A binder to this site on a DUF6894 domain-containing protein from Hyphomicrobiales has a mixed surface to satisfy. Nonpolar side chains from strands and helices lie among aspartates, glutamates and arginines, and the chemical problem is to cover the former without stripping water from the latter and leaving them unpaired.

Target sequence: MPRYFFATRVGADLLPDPEGRTLRDADEAWEVARNLIREVLRESGPTSRLLSAILEVTDEAGEIVFEFPFSEAVVPPGEPGGTLH

Starting nanobody (VHH): QVQLQESGGGLVQAGGSLRLSCTTSGFSSLLFLSSWFRQAPGEEREFVGAINAIDGSTDYADSVKGRFTISRDNAKNTFYLQMNSLKTEDTAVYYCAKTSLLDIPTSPSEYKYWGQGTQVTVSS

All structures and outcomes here come from a prediction model, not from measurement, and real binding may differ. Residues are numbered sequentially along each chain, not by an antibody scheme.

At the start, the binder's CDR1 loop sets Phe27, Leu30 and Phe32 against largely nonpolar target residues. In CDR2, Ile54 meets target Val10, Asp13 and Leu15, while CDR3 lies along helical residues, its Lys112 pairing with target Glu39 and Glu43. Each candidate carries one or two binder mutations and is compared with the parent, the best design so far.

## Candidate 1

Ala53Leu, in CDR2, increases predicted affinity. Alanine only grazes target Leu15, whereas the longer leucine rests against it, which probably buries more nonpolar surface. Binder Ser100 loses a backbone hydrogen bond to target Ser44, evidently an affordable cost. This candidate becomes the parent.

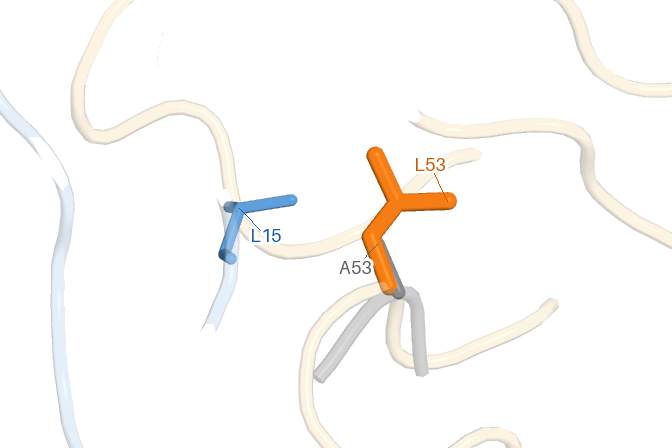
Ala53Leu beside target Leu15, with the old side chain in gray, the new one in orange and the target in blue. These views use one predicted model apiece and draw its polar contacts as dashes; the text follows the consensus of the predictions, so the two can differ.

## Candidate 2

Phe32Pro in CDR1, with the reversion Leu53Ala, is expected to hurt. The phenyl ring contacts target Thr8, Leu15 and Phe70, while proline hardly reaches Leu15 and may also constrain the loop. Alanine at 53 keeps contact with target Leu15 here, so the missing ring is a plausible cause, though the two effects are not separated.

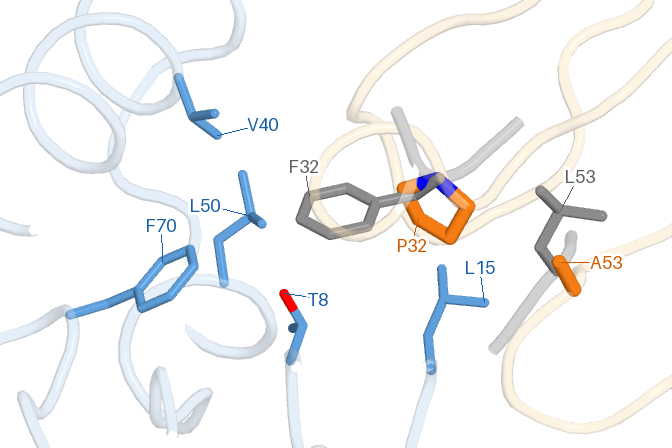
Phe32Pro and Leu53Ala, with target Thr8, Leu15 and Phe70.

## Candidate 3

With Ser100Glu and Lys112His in CDR3, predicted affinity decreases. Position 100 trades contact with target Val40 for a backbone hydrogen bond to Ser44, and histidine loses lysine's salt bridge to target Glu43. Both mutations make the loop more negative beside an acidic helix, which may explain the result.

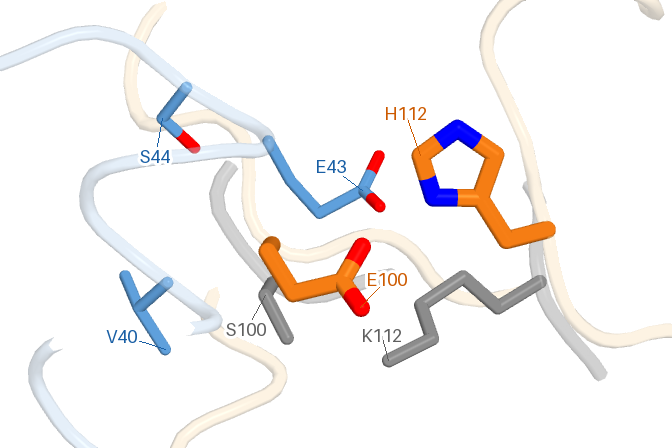
Ser100Glu and Lys112His, with target Val40, Glu43 and Ser44.

## Candidate 4

Leu31Phe in CDR1 and Ser100Gly in CDR3 make the nanobody less likely to bind, by the model. Leucine only brushes target Leu15, and the new ring finds no stable partner. Glycine gives up target Val40, and binder Phe27 loses target Phe6 and Leu36, suggesting a disturbance beyond the mutated sites.

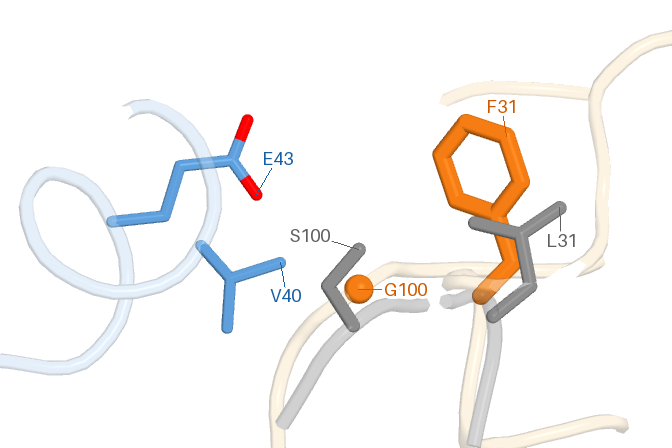
Ser100Gly and Leu31Phe, with target Val40 and Glu43.

## Candidate 5

Phe32Leu alone lowers predicted affinity. Leucine keeps the contact with target Thr8 but loses Leu15 and Phe70. Being nonpolar seems insufficient here: spanning these residues probably takes the reach and flat face of a ring. New hydrogen bonds from binder Ser29 and Ser100 do not make up the difference.

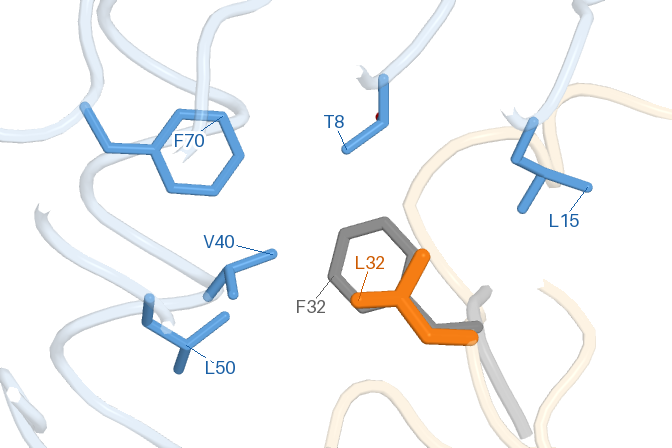
Phe32Leu, with target Thr8, Leu15 and Phe70.

## Candidate 6

Pairing Phe32His with Asn52Tyr in CDR2 is expected to hurt greatly. The model cannot place the binder with confidence, so there are no new contacts to interpret. Histidine is a smaller, more polar ring, and tyrosine adds bulk where asparagine just reaches target Arg49. Either could be responsible.

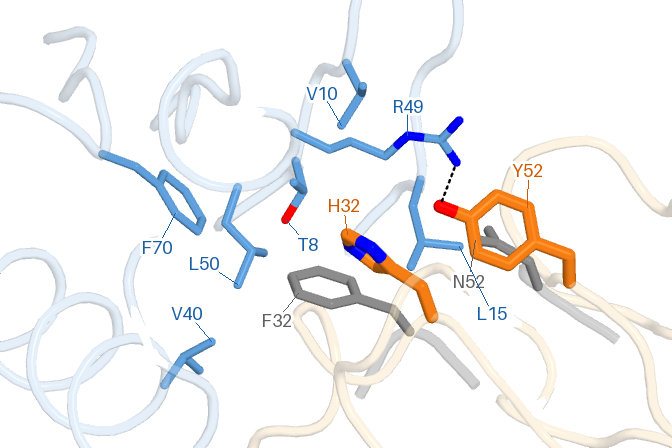
Phe32His and Asn52Tyr, with target Thr8, Leu15, Arg49 and Phe70.

## Candidate 7

Leu53Ile decreases predicted affinity. Both isomers lie against target Leu15, but binder Phe32 now loses target Phe70. Isoleucine branches closer to the backbone, and that shape may alter how neighboring side chains settle. The parent keeps leucine.

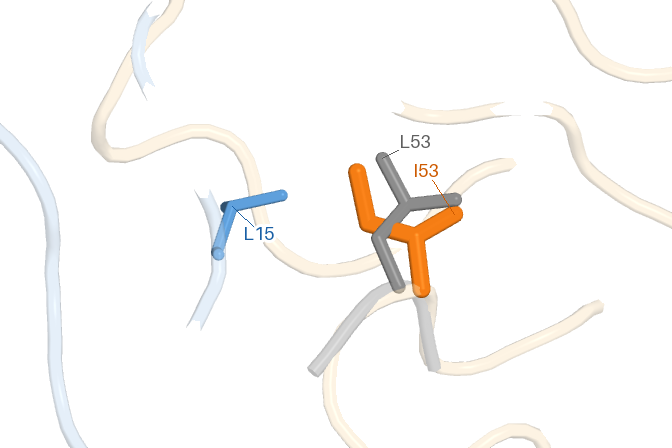
Leu53Ile beside target Leu15.

## Candidate 8

The model rates Leu31Trp less likely to bind. Tryptophan replaces a glancing touch on target Leu15 with packing against Glu39 and Val40, and binder Phe27 and Ser29 gain contacts too. These gains do not explain the outcome, a reminder that more contact need not mean a better design.

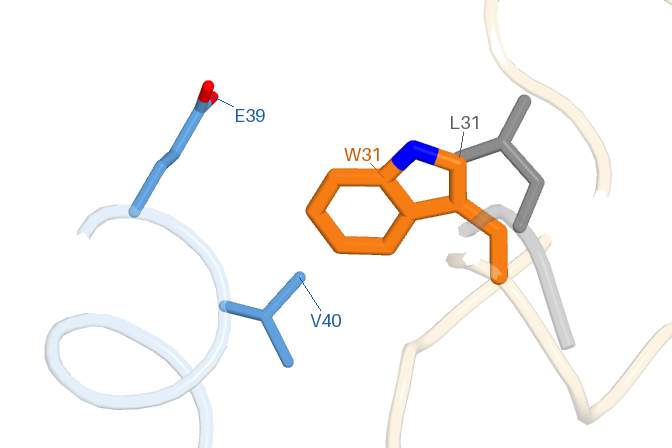
Leu31Trp, with target Glu39 and Val40.

## Candidate 9

When Phe32Ile is combined with Asp55Val in CDR2, predicted affinity falls sharply. Isoleucine retains only a trace of the ring's contacts, at target Leu15. Aspartate sits loosely near target Asp13 and Arg49, whereas valine presses a nonpolar group against Asp13. Lost packing and a poorly solvated charge could both contribute.

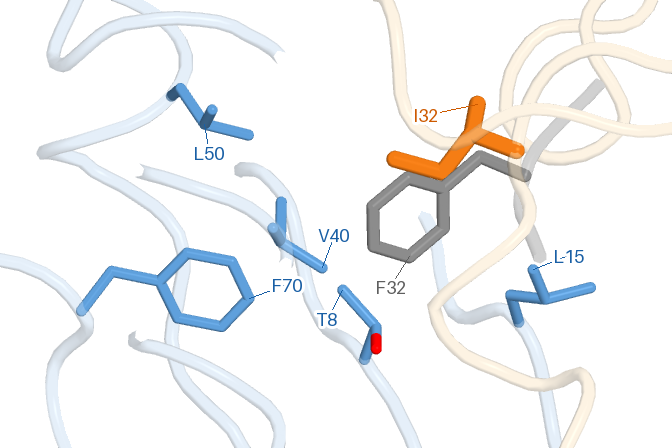
Phe32Ile, with target Thr8, Leu15 and Phe70.

## Candidate 10

Together, Leu31Lys and Phe32Trp are expected to hurt. Tryptophan keeps phenylalanine's partners, adds target Val40 and Leu50, and hydrogen-bonds to Thr8. Lysine merely skims target Val40 and Glu43, without a salt bridge. The contacts offer no clear cause, and the lysine may mask whatever tryptophan does alone.

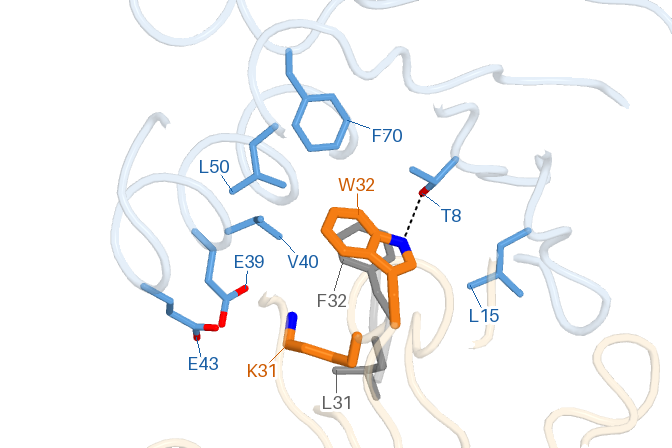
Phe32Trp and Leu31Lys, with target Thr8, Val40, Glu43 and Leu50.

## Candidate 11

Ile54Val in CDR2 and Leu101Ile in CDR3 reduce predicted affinity. Valine, one carbon shorter, holds target Val10 but lets go of Asp13 and Leu15. Isoleucine at 101 loosens the contact with target Ser44. Both changes are conservative, yet each appears to cost some fit.

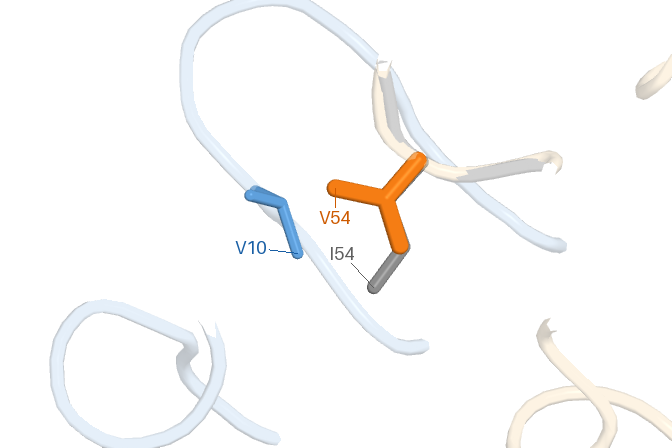
Ile54Val beside target Val10, with the old binder laid onto the new pose.

## Candidate 12

Phe27His with Phe32Tyr leaves predicted affinity about the same. Histidine hydrogen-bonds to target Arg21 but gives up Phe6, Gly20 and Leu36. Tyrosine keeps target Thr8 and Leu15, adds a hydrogen bond to Thr8 and loses Phe70. Polar gains may offset the lost packing, and the parent is unchanged.

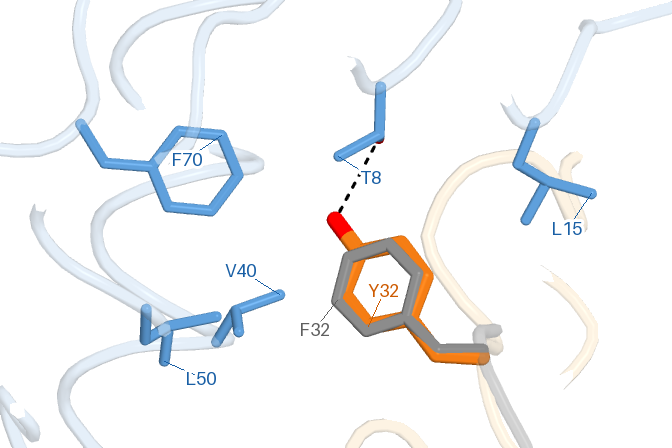
Phe32Tyr, with target Thr8, Leu15 and Phe70.

## Candidate 13

Phe27Tyr in CDR1 and Leu102Tyr in CDR3 are expected to help. Position 27 exchanges its packing for backbone hydrogen bonds to target Glu19 and Arg21. Tyr102 keeps leucine's partners, target Arg49 and Leu50, and an aromatic face can suit both arginine and leucine.

Elsewhere, binder Phe32 gains target Val40, and binder Ser29 switches its hydrogen bond from the backbone of target Phe6 to Glu39. Neither mutation can take sole credit, and both pass into the new parent.

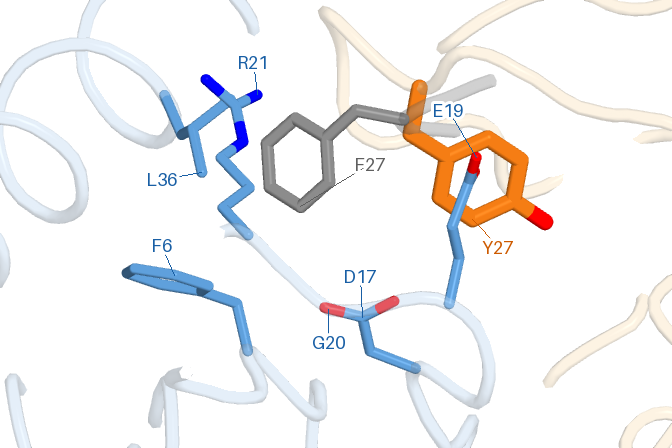
Phe27Tyr, with target Phe6, Glu19, Arg21 and Leu36.

## Candidate 14

With Tyr102Gln, the nanobody is far less likely to bind, by the model. Glutamine stays against target Leu50 but loses Arg49, and CDR1 contacts rearrange, with binder Leu30 losing target Leu55 and binder Phe32 losing target Val40. Both leucine and tyrosine at 102 reach the arginine, so that contact may help to seat the binder.

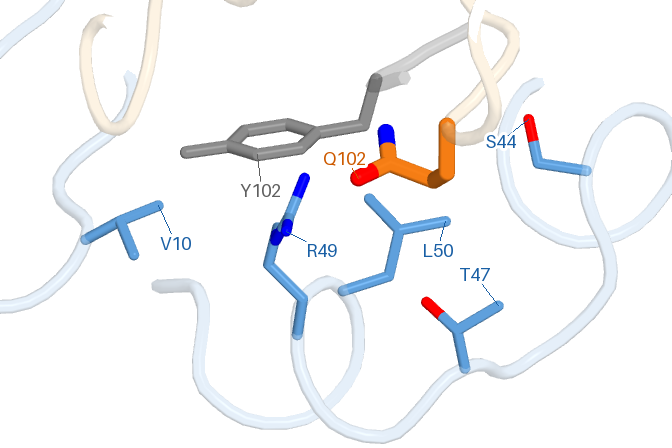
Tyr102Gln, with target Ser44, Arg49 and Leu50.

## Candidate 15

Leu31Ser brings predicted affinity down. Either side chain makes only marginal contact with target Leu15, and binder Leu101 even gains target Glu43, so the interface does not account for the drop. Leucine may instead support the shape of CDR1.

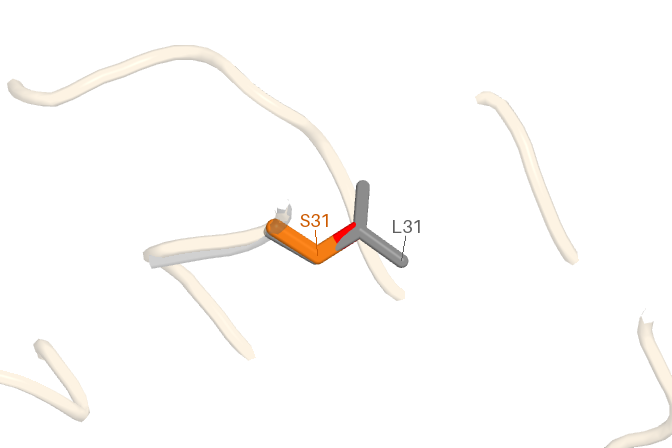
Leu31Ser, with no target residue close enough to be drawn.

## Candidate 16

Leu101Glu is expected to hurt. Leucine rests on target Ser44, whereas glutamate scarcely meets Ser44 or Glu43, and binder Ser29 loses its hydrogen bond to target Glu39. Weaker packing and repulsion from the acidic helix are both reasonable explanations.

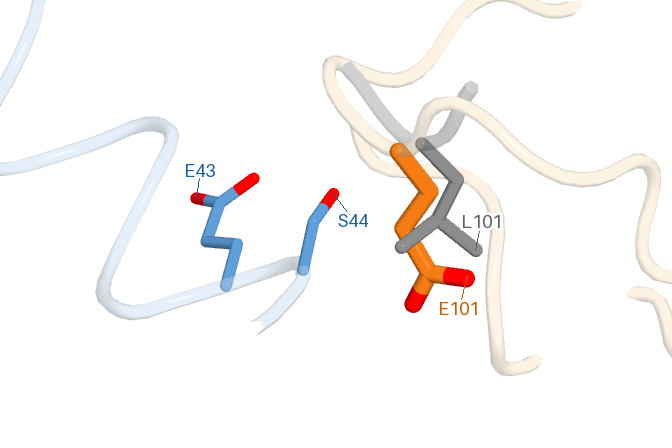
Leu101Glu, with target Glu43 and Ser44.

## Candidate 17

After Leu30Tyr in CDR1, predicted affinity decreases. Leucine fits among target Leu36, Val40 and Leu55, but tyrosine keeps only Val40. The binder shifts on the target, and its Phe32 loses target Val40 and Phe70. The space probably cannot accept a larger ring with a polar tip.

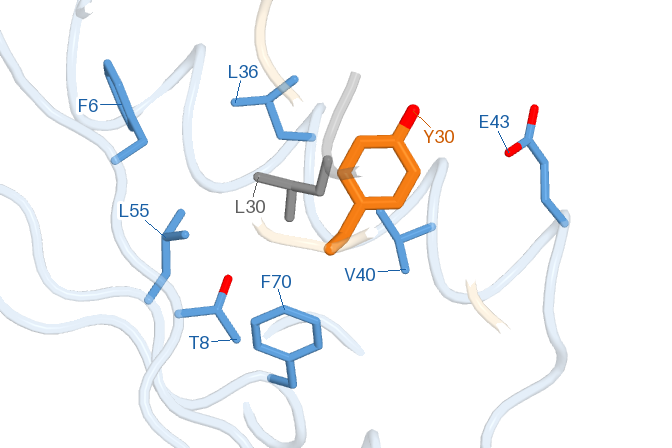
Leu30Tyr, with target Leu36, Val40, Leu55 and Phe70.

## Candidate 18

Ser29Ala in CDR1 and Ser100Asn in CDR3 make binding more likely, by the model. Alanine gives up serine's hydrogen bond to target Glu39 and sits against Phe6. Asparagine turns a faint contact with target Val40 into a firm one.

Binder Tyr27, Leu30 and Leu101 also gain packing against target Arg21, Ile37 and Glu43, respectively. This suggests a closer overall fit, although the share of each mutation is unknown. Both are carried forward.

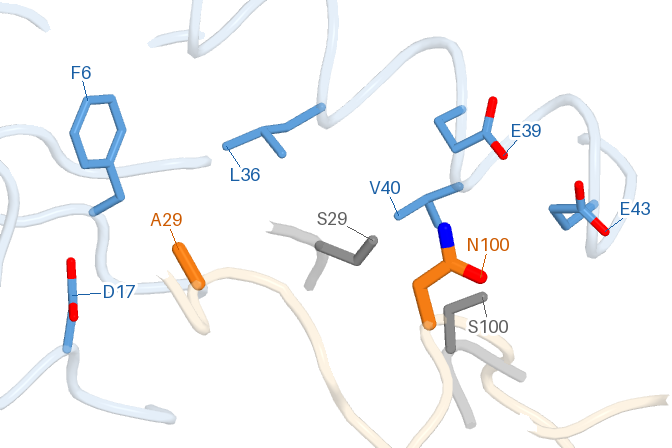
Ser100Asn and Ser29Ala, with target Phe6, Glu39 and Val40.

## Candidate 19

Ile54Glu causes a large decrease in predicted affinity. Isoleucine covers target Val10, Asp13 and Leu15, but with glutamate the model finds no reliable arrangement of the complex. A negative charge is probably unwelcome beside two nonpolar side chains and an aspartate. The parent stands.

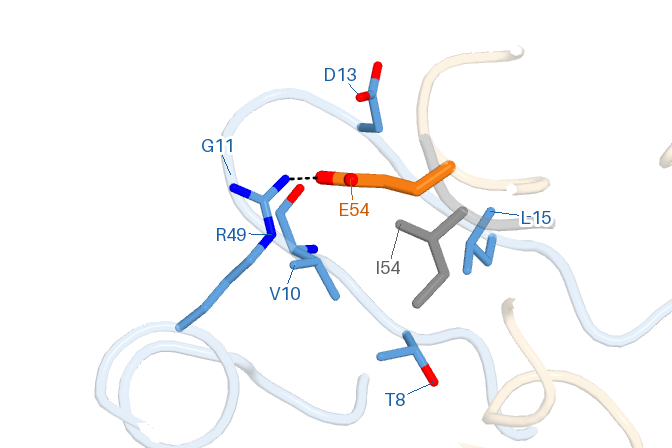
Ile54Glu, with target Val10, Asp13 and Leu15.

## The resulting design

Candidate 18 is the best overall, carrying Phe27Tyr, Ser29Ala, Ala53Leu, Ser100Asn and Leu102Tyr. By the model it is far more likely to bind than the starting nanobody, and its interface is predicted with confidence.

Final sequence: QVQLQESGGGLVQAGGSLRLSCTTSGYSALLFLSSWFRQAPGEEREFVGAINLIDGSTDYADSVKGRFTISRDNAKNTFYLQMNSLKTEDTAVYYCAKTNLYDIPTSPSEYKYWGQGTQVTVSS

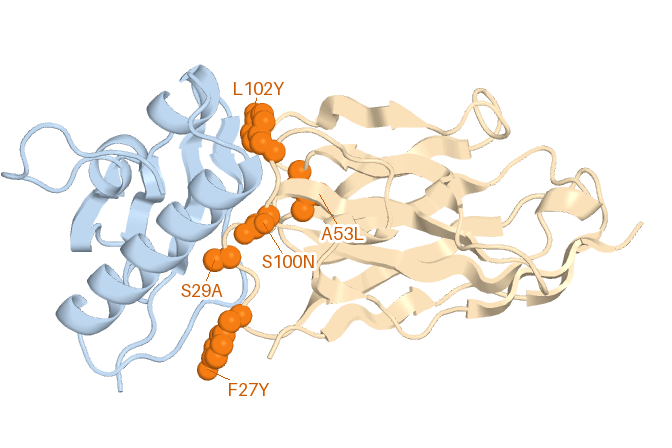
The whole final complex, with the target in pale blue, the binder in pale orange and side chains that differ from the start as orange spheres.

## What this target wants

The predictions favor a closely fitted nonpolar center. In CDR1, that means leucine at binder position 30, against target Leu36, Ile37, Val40 and Leu55, and phenylalanine at 32, spanning target Thr8, Leu15, Val40 and Phe70. Tyrosine may be tolerated at 32, though it appears only alongside another mutation. In CDR2, binder Leu53 and Ile54 supply aliphatic cover around target Leu15.

Around this center, the model favors tyrosine at binder position 102 against target Arg49 and Leu50, leucine at 101 by target Ser44, and probably lysine at 112 near the helix's glutamates. Binder Tyr27, Ala29 and Asn100 are supported only as members of pairs, and binder Leu31 is worth keeping despite its minimal contact.

The predictions argue against smaller side chains at binder position 32, tyrosine at 30, glutamine at 102, and negative charge at 54 or in CDR3 beside the acidic helix. Added bulk or an extra hydrogen bond is no guarantee of higher predicted affinity, so judge each mutation by what happens across the whole interface.